Nanobody design against a KaiB domain-containing protein

The target was a KaiB domain-containing protein from Thiosulfativibrio zosterae.

Target sequence: MLEMPGVIMYKFRLFYVANKSSESKIAAFKESLQANMIEPWDLELIDVMEKPEIAAENNIFATPTLIRNLPEPVKKLIIDLTKLNDIVLQLTK

Starting nanobody, numbered sequentially like the target: QVQLQESGGGLVQAGGSLRLSCAASGSTSSIYLSGWYRQAPGKQRELLASINSAGRTKYADSVKDRFTISRDNAKNTVYLQINSLKPEDTAVYYCNSFSWDETLRPEEYWGQGTQVTVSS

Folding the sequences together gives this model.
């Protein structure tokens, strides 16, 4: 659905380890994206303990790690979910 | 599920103005981004303006001095004010929205469009 001129779709994957602390921080991250993004976006959450093959395919050696697959070029960031404003700014440059 | 219905189009003389409305129904609390597009005959559909759930807006350069997007949350309605209309603004105007489904994945919804015709 992103075939139209002037439309930029952001696609993110967040590789993480699920626990109570990470779940609340991920919810806050989604809220920050929702407030700051003016383009359509999608966030895929990948628990590396449940899907280690996907983590290996993406060379994930630390969590949390965020990959922006779209728009090109692909960006990969080892991130600190306690610093949400820095993350969103880096993802949209 | 979200349903979108555009209204407010019509025939207008050059220099005139119209206010387009995009009324949303259904699971509207999950909408995180709304936009207005247009498509003229023989051309690709183009984004004109966007507004997110926090009220942040963005405009295409071609229209930013003449078009204004706004939202009335009480009515679940997004507006596009289109001023100083020119014959080249003649097109079908569409609204869309992105919302989260039950699995927190984005889904895109479109209205059926409203015709704007600008006569010289």
């Amino acid at each position: 659905m992103l075939e139209m001129p002037g439309v930029i779709m952001y696609k993110f994957r967040l590789f993480y380890v699920a626990n109570k602390s990470s779940e609340s921080k991920i919810a806050a991250f989604k809220e920050s994206l929702q407030a700051n993004m003016i383009e359509p976006w999608d966030l895929e959450l990948i628990d590396v303990m449940e899907k280690p093959e996907i983590a290996a395919e993406n060379n994930i050696f630390a969590t949390p790690t965020l990959i922006r697959n779209l728009p090109e070029p692909v960006k990969k960031l080892i991130i600190d979910l306690t610093k949400l404003n820095d993350i969103v700014l880096q993802l949209t440059k | 599920q979200v349903q979108l219905q555009e209204s407010g189009g019509g025939l207008v003389q050059a220099g005139g103005s119209l206010r387009l409305s995009c009324a949303a129904s259904g699971s509207t609390s999950s909408i995180y981004l709304s936009g207005w597009y247009r498509q003229a005959p023989g051309k690709q559909r183009e984004l004109l303006a966007s507004i997110n759930s926090a009220g942040r807006t963005k405009y295409a350069d071609s229209v930013k001095d003449r078009f204004t997007i706004s939202r009335d949350n009480a009515k679940n309605t997004v507006y596009l004010q289109i001023n100083s209309l020119k014959p080249e603004d003649t097109a079908v105007y569409y609204c869309n929205s992105f919302s989260w489904d039950e699995t927190l994945r984005p889904e895109e919804y479109w209205g059926q469009g409203t015709q704007v015709t600008v006569s010289s």

All structures and binding effects described here were computed, and however plausible, none was measured.

The first design made R56->K and K58->E in the nanobody's CDR2. R56 had hydrogen-bonded to target N36, while K58 had rested against target I38 and formed a salt bridge with E39. The result was a large predicted loss, with no reliable binding pose. Placing a negative charge beside E39 may have been costly, though the change at 56 could also have contributed.

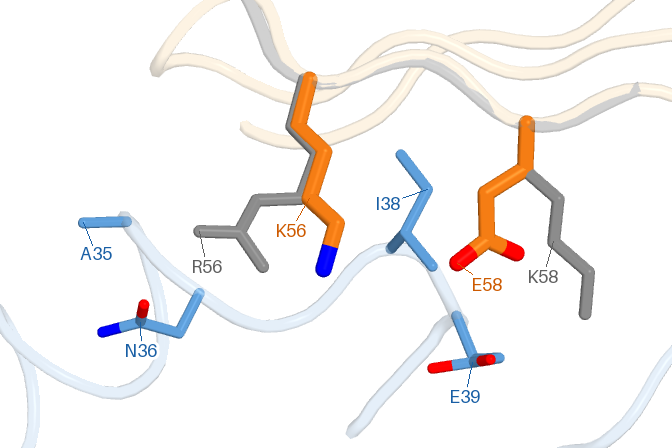
R56->K and K58->E overlaid on the earlier pose near target N36, I38 and E39, with old side chains gray, new ones orange and target residues blue. Each close-up shows one of several predicted models, with close polar atoms joined by dashes; the text follows the consensus of the predictions, so the two can differ.

The next design combined T57->F in CDR2 with R105->Y and P106->I in CDR3. T57 had grazed target I38, R105 had paired its charge with target D42, and P106 had lain against that same aspartate. It scored far below the starting design and could not be placed with confidence. Losing the salt bridge and crowding D42 with bulky uncharged groups are possible causes.

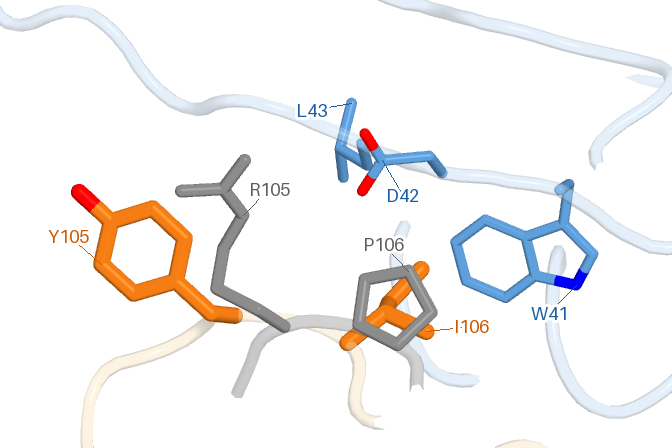
P106->I and R105->Y beside target W41, D42 and L43.

S53->N and T57->Q altered CDR2 residues that only brushed target Q34 and I38, respectively. The modelled interface deteriorated. Neither new amide held a steady contact, but the loss of such faint interactions does not readily explain the decline.

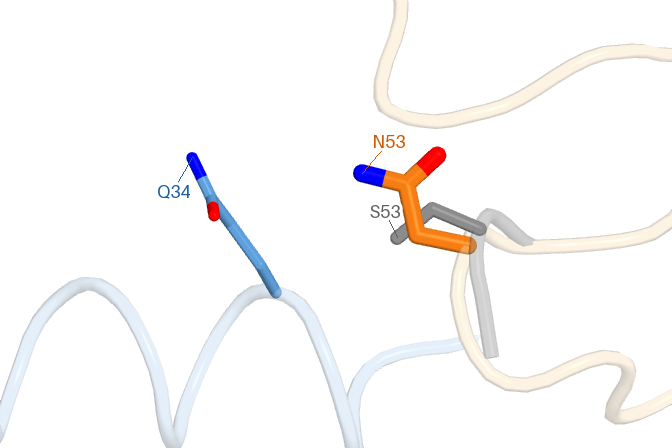
S53->N near target Q34.

A54->V enlarged a CDR2 residue lying against target A35, and F98->R replaced the CDR3 ring that covered target P40. Together they were predicted to destabilize the complex severely, leaving no dependable pose. A charged arginine was probably a poor partner for the nonpolar proline ring.

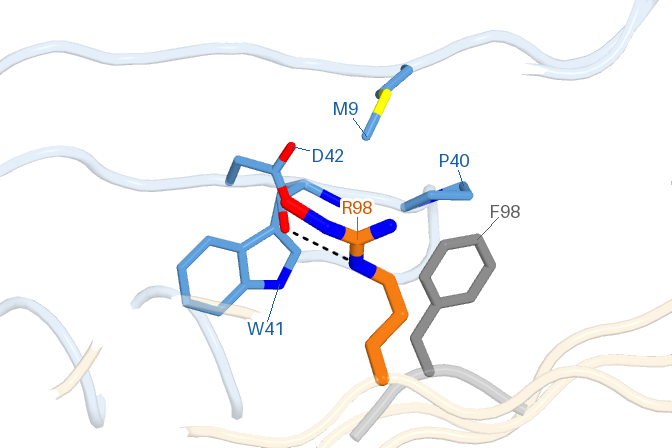
F98->R among target M9, P40, W41 and D42.

Another design paired L33->I in CDR1 with F98->S. L33 had spanned target I38, E39 and P40, sharing the proline with F98. This variant also scored far below the start, and its placement was uncertain. Serine offers little nonpolar surface, and isoleucine branches closer to the backbone than leucine, so either could have spoiled the fit around P40.

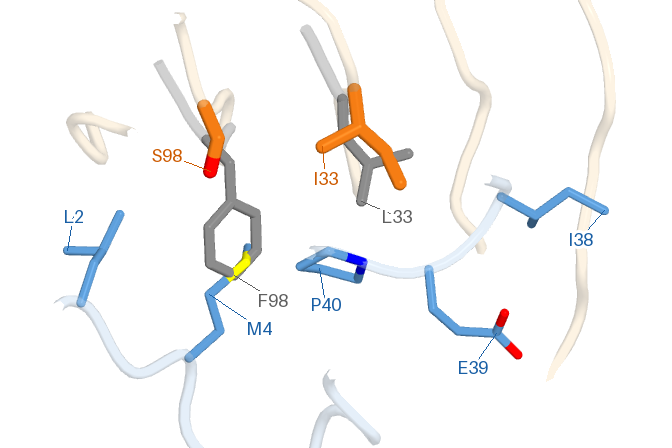
L33->I and F98->S near target I38, E39 and P40.

Y32->A and L33->E changed adjacent CDR1 positions. Y32 had pressed against target W41 and hydrogen-bonded to its backbone, next to L33's contacts with target I38 through P40. A large predicted loss followed, without a credible pose. Alanine could supply neither the ring nor the hydroxyl, and glutamate probably suited a largely nonpolar patch beside E39 badly.

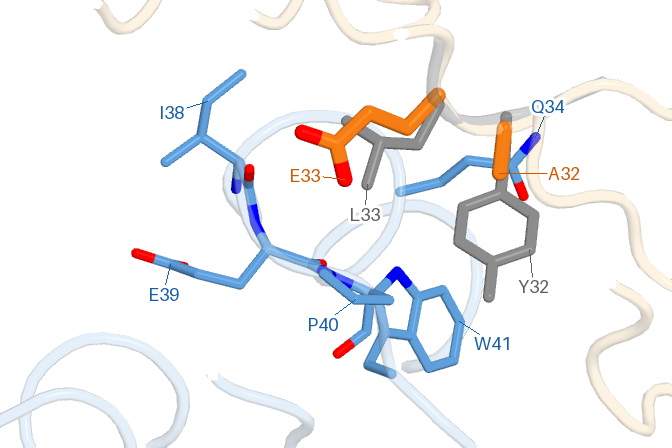
Y32->A and L33->E overlaid on the earlier pose along target I38 through W41.

I51->A was tried with A54->V in CDR2, where I51 had skimmed target I38 and A54 had met target A35. Predicted binding was essentially unchanged. A51 made no lasting contact, while V54 kept the contact with A35. This tolerance of valine suggests that F98->R caused the loss when it accompanied A54->V earlier.

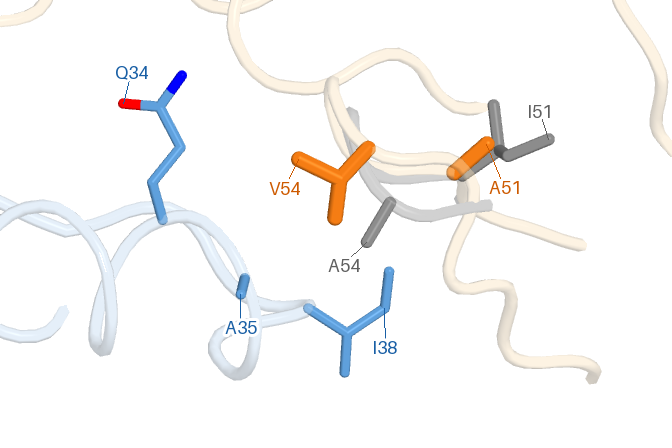
A54->V and I51->A near target Q34, A35 and I38.

T57->I and W100->S replaced a marginal contact with target I38 and a CDR3 ring set against target W41. The design scored level with the start, which remained the best design so far. I57 still grazed I38, and S100 only brushed target K30 and Q34. Nanobody S53 gained a hydrogen bond to the backbone of target Q34, R56 moved its bond with target N36 to that residue's backbone, and F98 reached target M1. These adjustments may have offset the missing tryptophan.

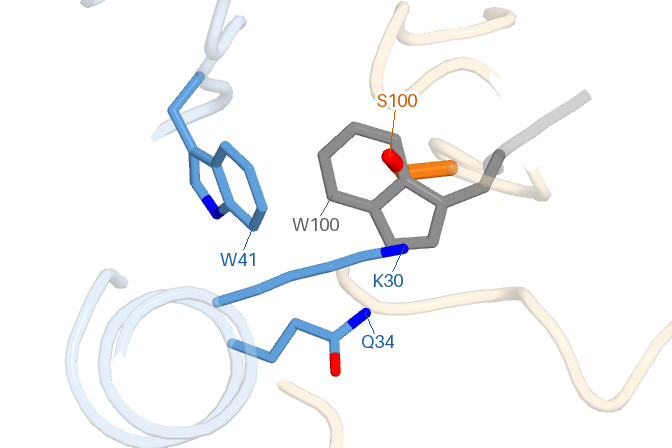
W100->S near target K30, Q34 and W41.

S50->D and R56->S changed CDR2 residues that had, respectively, packed against target I38 and hydrogen-bonded to target N36. They were predicted to impair binding greatly, and no trustworthy pose emerged. Aspartate would put a charge against a hydrocarbon side chain, and serine was probably too short to reach N36.

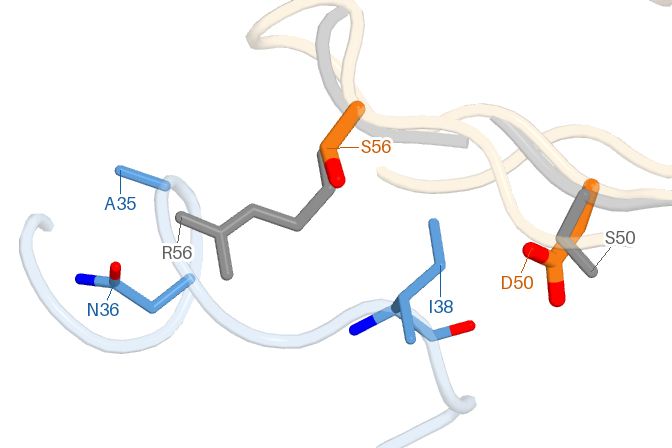
R56->S and S50->D overlaid on the earlier pose near target A35, N36 and I38.

P106->S and E108->D came next, both in CDR3. P106 had leaned on target D42, and E108 had lightly touched target M1 and M4. The pair gave a predicted gain and was carried forward as the best design so far. S106 hydrogen-bonded to the backbone of target W41, and D108 settled against M1. Nanobody Y32 also gained contact with target P40, and F98 with M1. Serine can donate hydrogen bonds where proline cannot, which probably suited the exposed edge of this target strand.

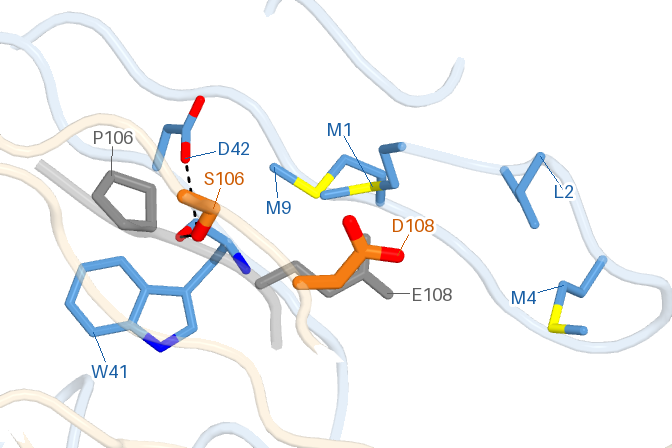
P106->S and E108->D with target M1, M4, W41 and D42.

On that background, T57->D, F98->L and L104->I were introduced together. T57 had grazed target I38, F98 had contacted target M1 and P40, and CDR3 residue L104 had brushed target K30, D42 and L43. The modelled interface improved, and all three substitutions entered the best design so far. L98 kept P40, whereas D57 and I104 made no steady contacts. The pose shifted: framework Y37 left target M4 and V7 and, along with R45, met target P5, which nanobody Q44 released. Nanobody K58 formed a salt bridge with target E3. Leucine, unlike arginine or serine, kept position 98 hydrophobic and may have permitted a better seating, although its effect was not isolated.

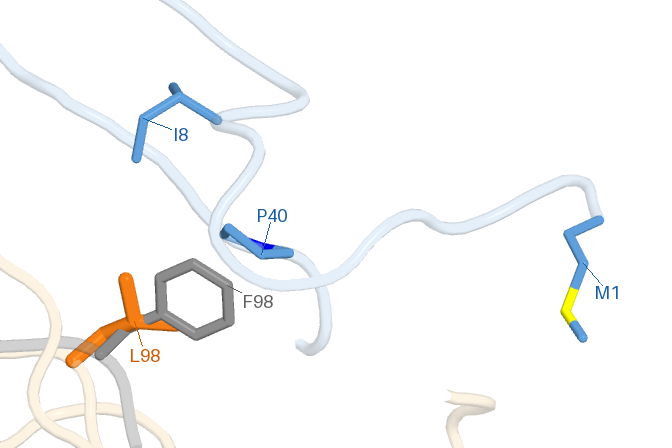
F98->L near target M1, I8 and P40.

The following design made W100->H and restored leucine with I104->L. In the shifted pose, W100 had contacted target K30, W41, D42 and L43, hydrogen-bonding to D42 and the L43 backbone, while I104 had no stable partner. The substitutions were predicted to improve binding, making this the best design so far. H100 lay against W41 and hydrogen-bonded to its backbone. L104 packed against K30 and L43 and formed a backbone-to-backbone bond with L43. The pose moved again, returning nanobody Y37 and R45 from target P5 to M4, bringing L98 to target L2 and breaking K58's salt bridge with target E3. The smaller ring at 100 may have made room for L104 along the strand.

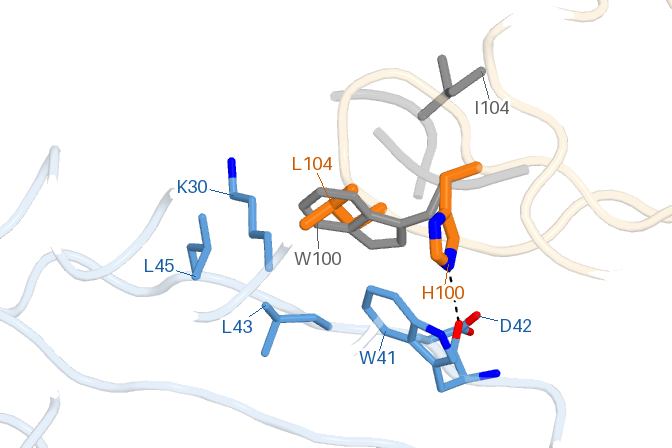
W100->H and I104->L beside target K30, W41, D42 and L43.

R105->H and D108->E were then tested in CDR3. By now R105 only skimmed target D42, and D108 sat against target M1 and L2. There was no appreciable predicted gain or loss, and neither was kept. H105 still brushed D42, E108 moved to target E3 and M4, and nanobody R45 lost M4. The arginine at 105 was apparently dispensable in this pose.

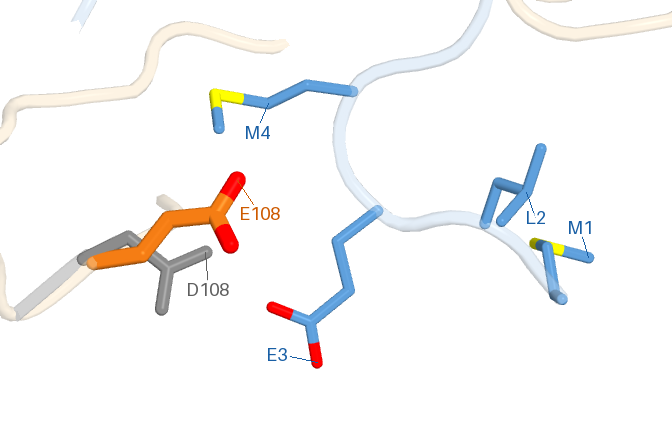
D108->E along target M1, L2, E3 and M4.

Y32->I and K58->I put isoleucine into CDR1 and CDR2. Y32 had contacted target Q34, P40 and W41 and bonded to the W41 backbone, while K58 had rested on target I38. The design scored below the best design so far. I32 retained Q34 and W41 but lost P40 and the hydrogen bond, and I58 retained I38. Nanobody L33, Y37 and N96 gained contact with target M1, apparently without compensating. The missing tyrosine ring and hydroxyl were the likelier cause, though the lysine's charge was also gone.

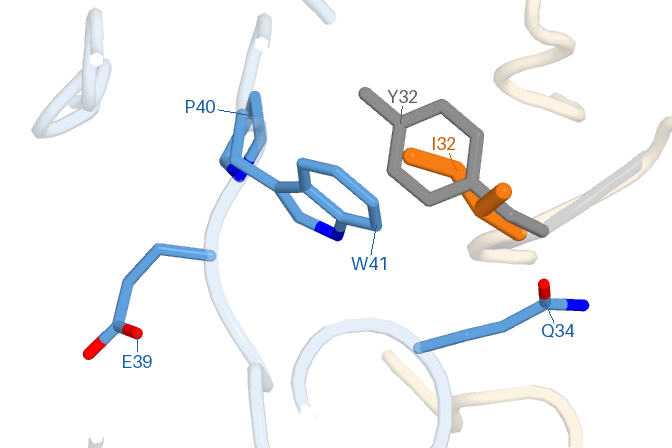
Y32->I among target Q34, E39, P40 and W41.

D57->T and D108->E restored two starting residues, replacing aspartates that had grazed target I38 and contacted target M1 and L2, respectively. The modelled interface held steady in quality, and the aspartates stayed. T57 still grazed I38, while E108 contacted target L2 and E3 and hydrogen-bonded to the E3 backbone. Contact with target M4 passed from nanobody R45 to L98. This indifference suggests that the earlier gains owed more to S106 and L98 than to the aspartates introduced with them.

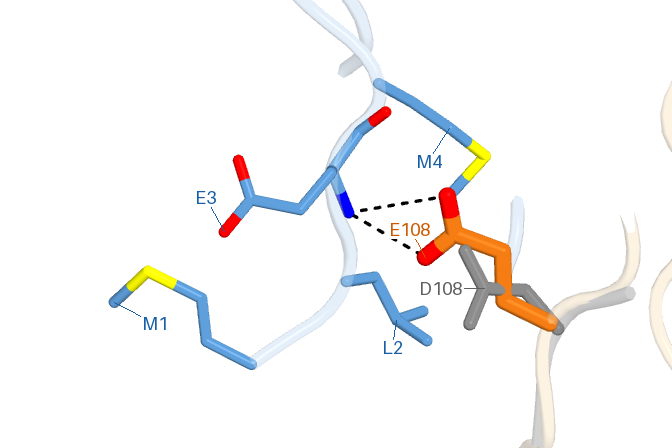
D108->E beside target M1 through M4.

N52->Y, D57->V and L104->I were applied together. In CDR2, N52 had hydrogen-bonded to the backbone of target Q34, A35 and M37 and lain against I38, which D57 barely reached. L104 had contacted target K30 and L43, including the backbone bond. The combination was predicted to destabilize the complex greatly, and no convincing pose remained. Since an earlier design had accommodated I104, and position 57 had accepted isoleucine, the main suspect was a tyrosine too bulky to reproduce the asparagine's bonds.

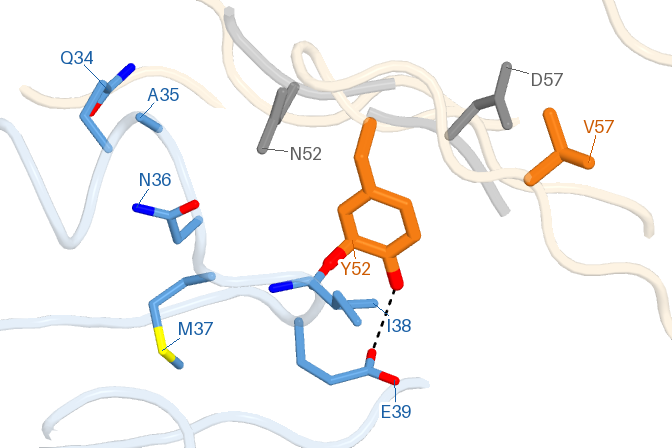
N52->Y and D57->V near target Q34, A35, M37 and I38.

The best design overall carried T57->D, F98->L, W100->H, P106->S and E108->D. It had a confidently modelled interface and scored far above the start.

Final sequence: QVQLQESGGGLVQAGGSLRLSCAASGSTSSIYLSGWYRQAPGKQRELLASINSAGRDKYADSVKDRFTISRDNAKNTVYLQINSLKPEDTAVYYCNSLSHDETLRSEDYWGQGTQVTVSS

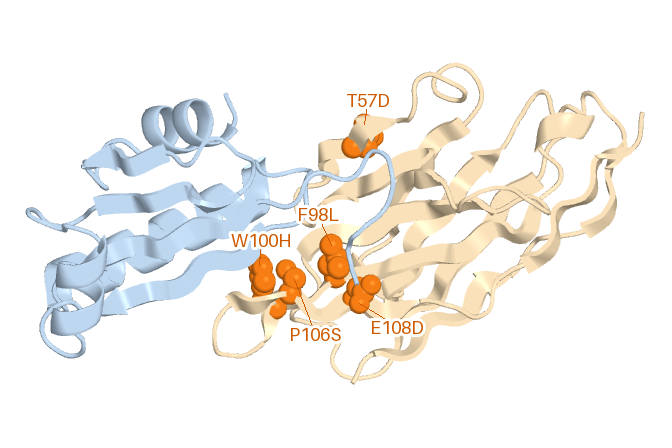
The final complex, with the target pale blue, the nanobody pale orange and side chains differing from the start shown as orange spheres.

The predictions favor a binder that hydrogen-bonds to the target's backbone from Q34 to L43 while covering its nonpolar side chains. In CDR2, that means a compact amide at N52 against target Q34, A35 and M37, a long donor at R56 for target N36, and K58 beside target I38. Target P40 calls for hydrophobic cover from nanobody L33 and L98. Along target W41 through L43, the favored nanobody residues are aromatic Y32, the smaller ring of H100, polar S106 and hydrophobic L104. Framework Y37, R45, L47 and W110 cover target M4 and V7, though these positions were never varied.

Nanobody positions 51, 54, 57, 105 and 108 appear to allow some latitude. Although the substitutions were never tested singly, the predictions argue against acidic residues at 33, 50 or 58, polar or charged residues at 98, bulk at 52, and replacing either Y32 or R56.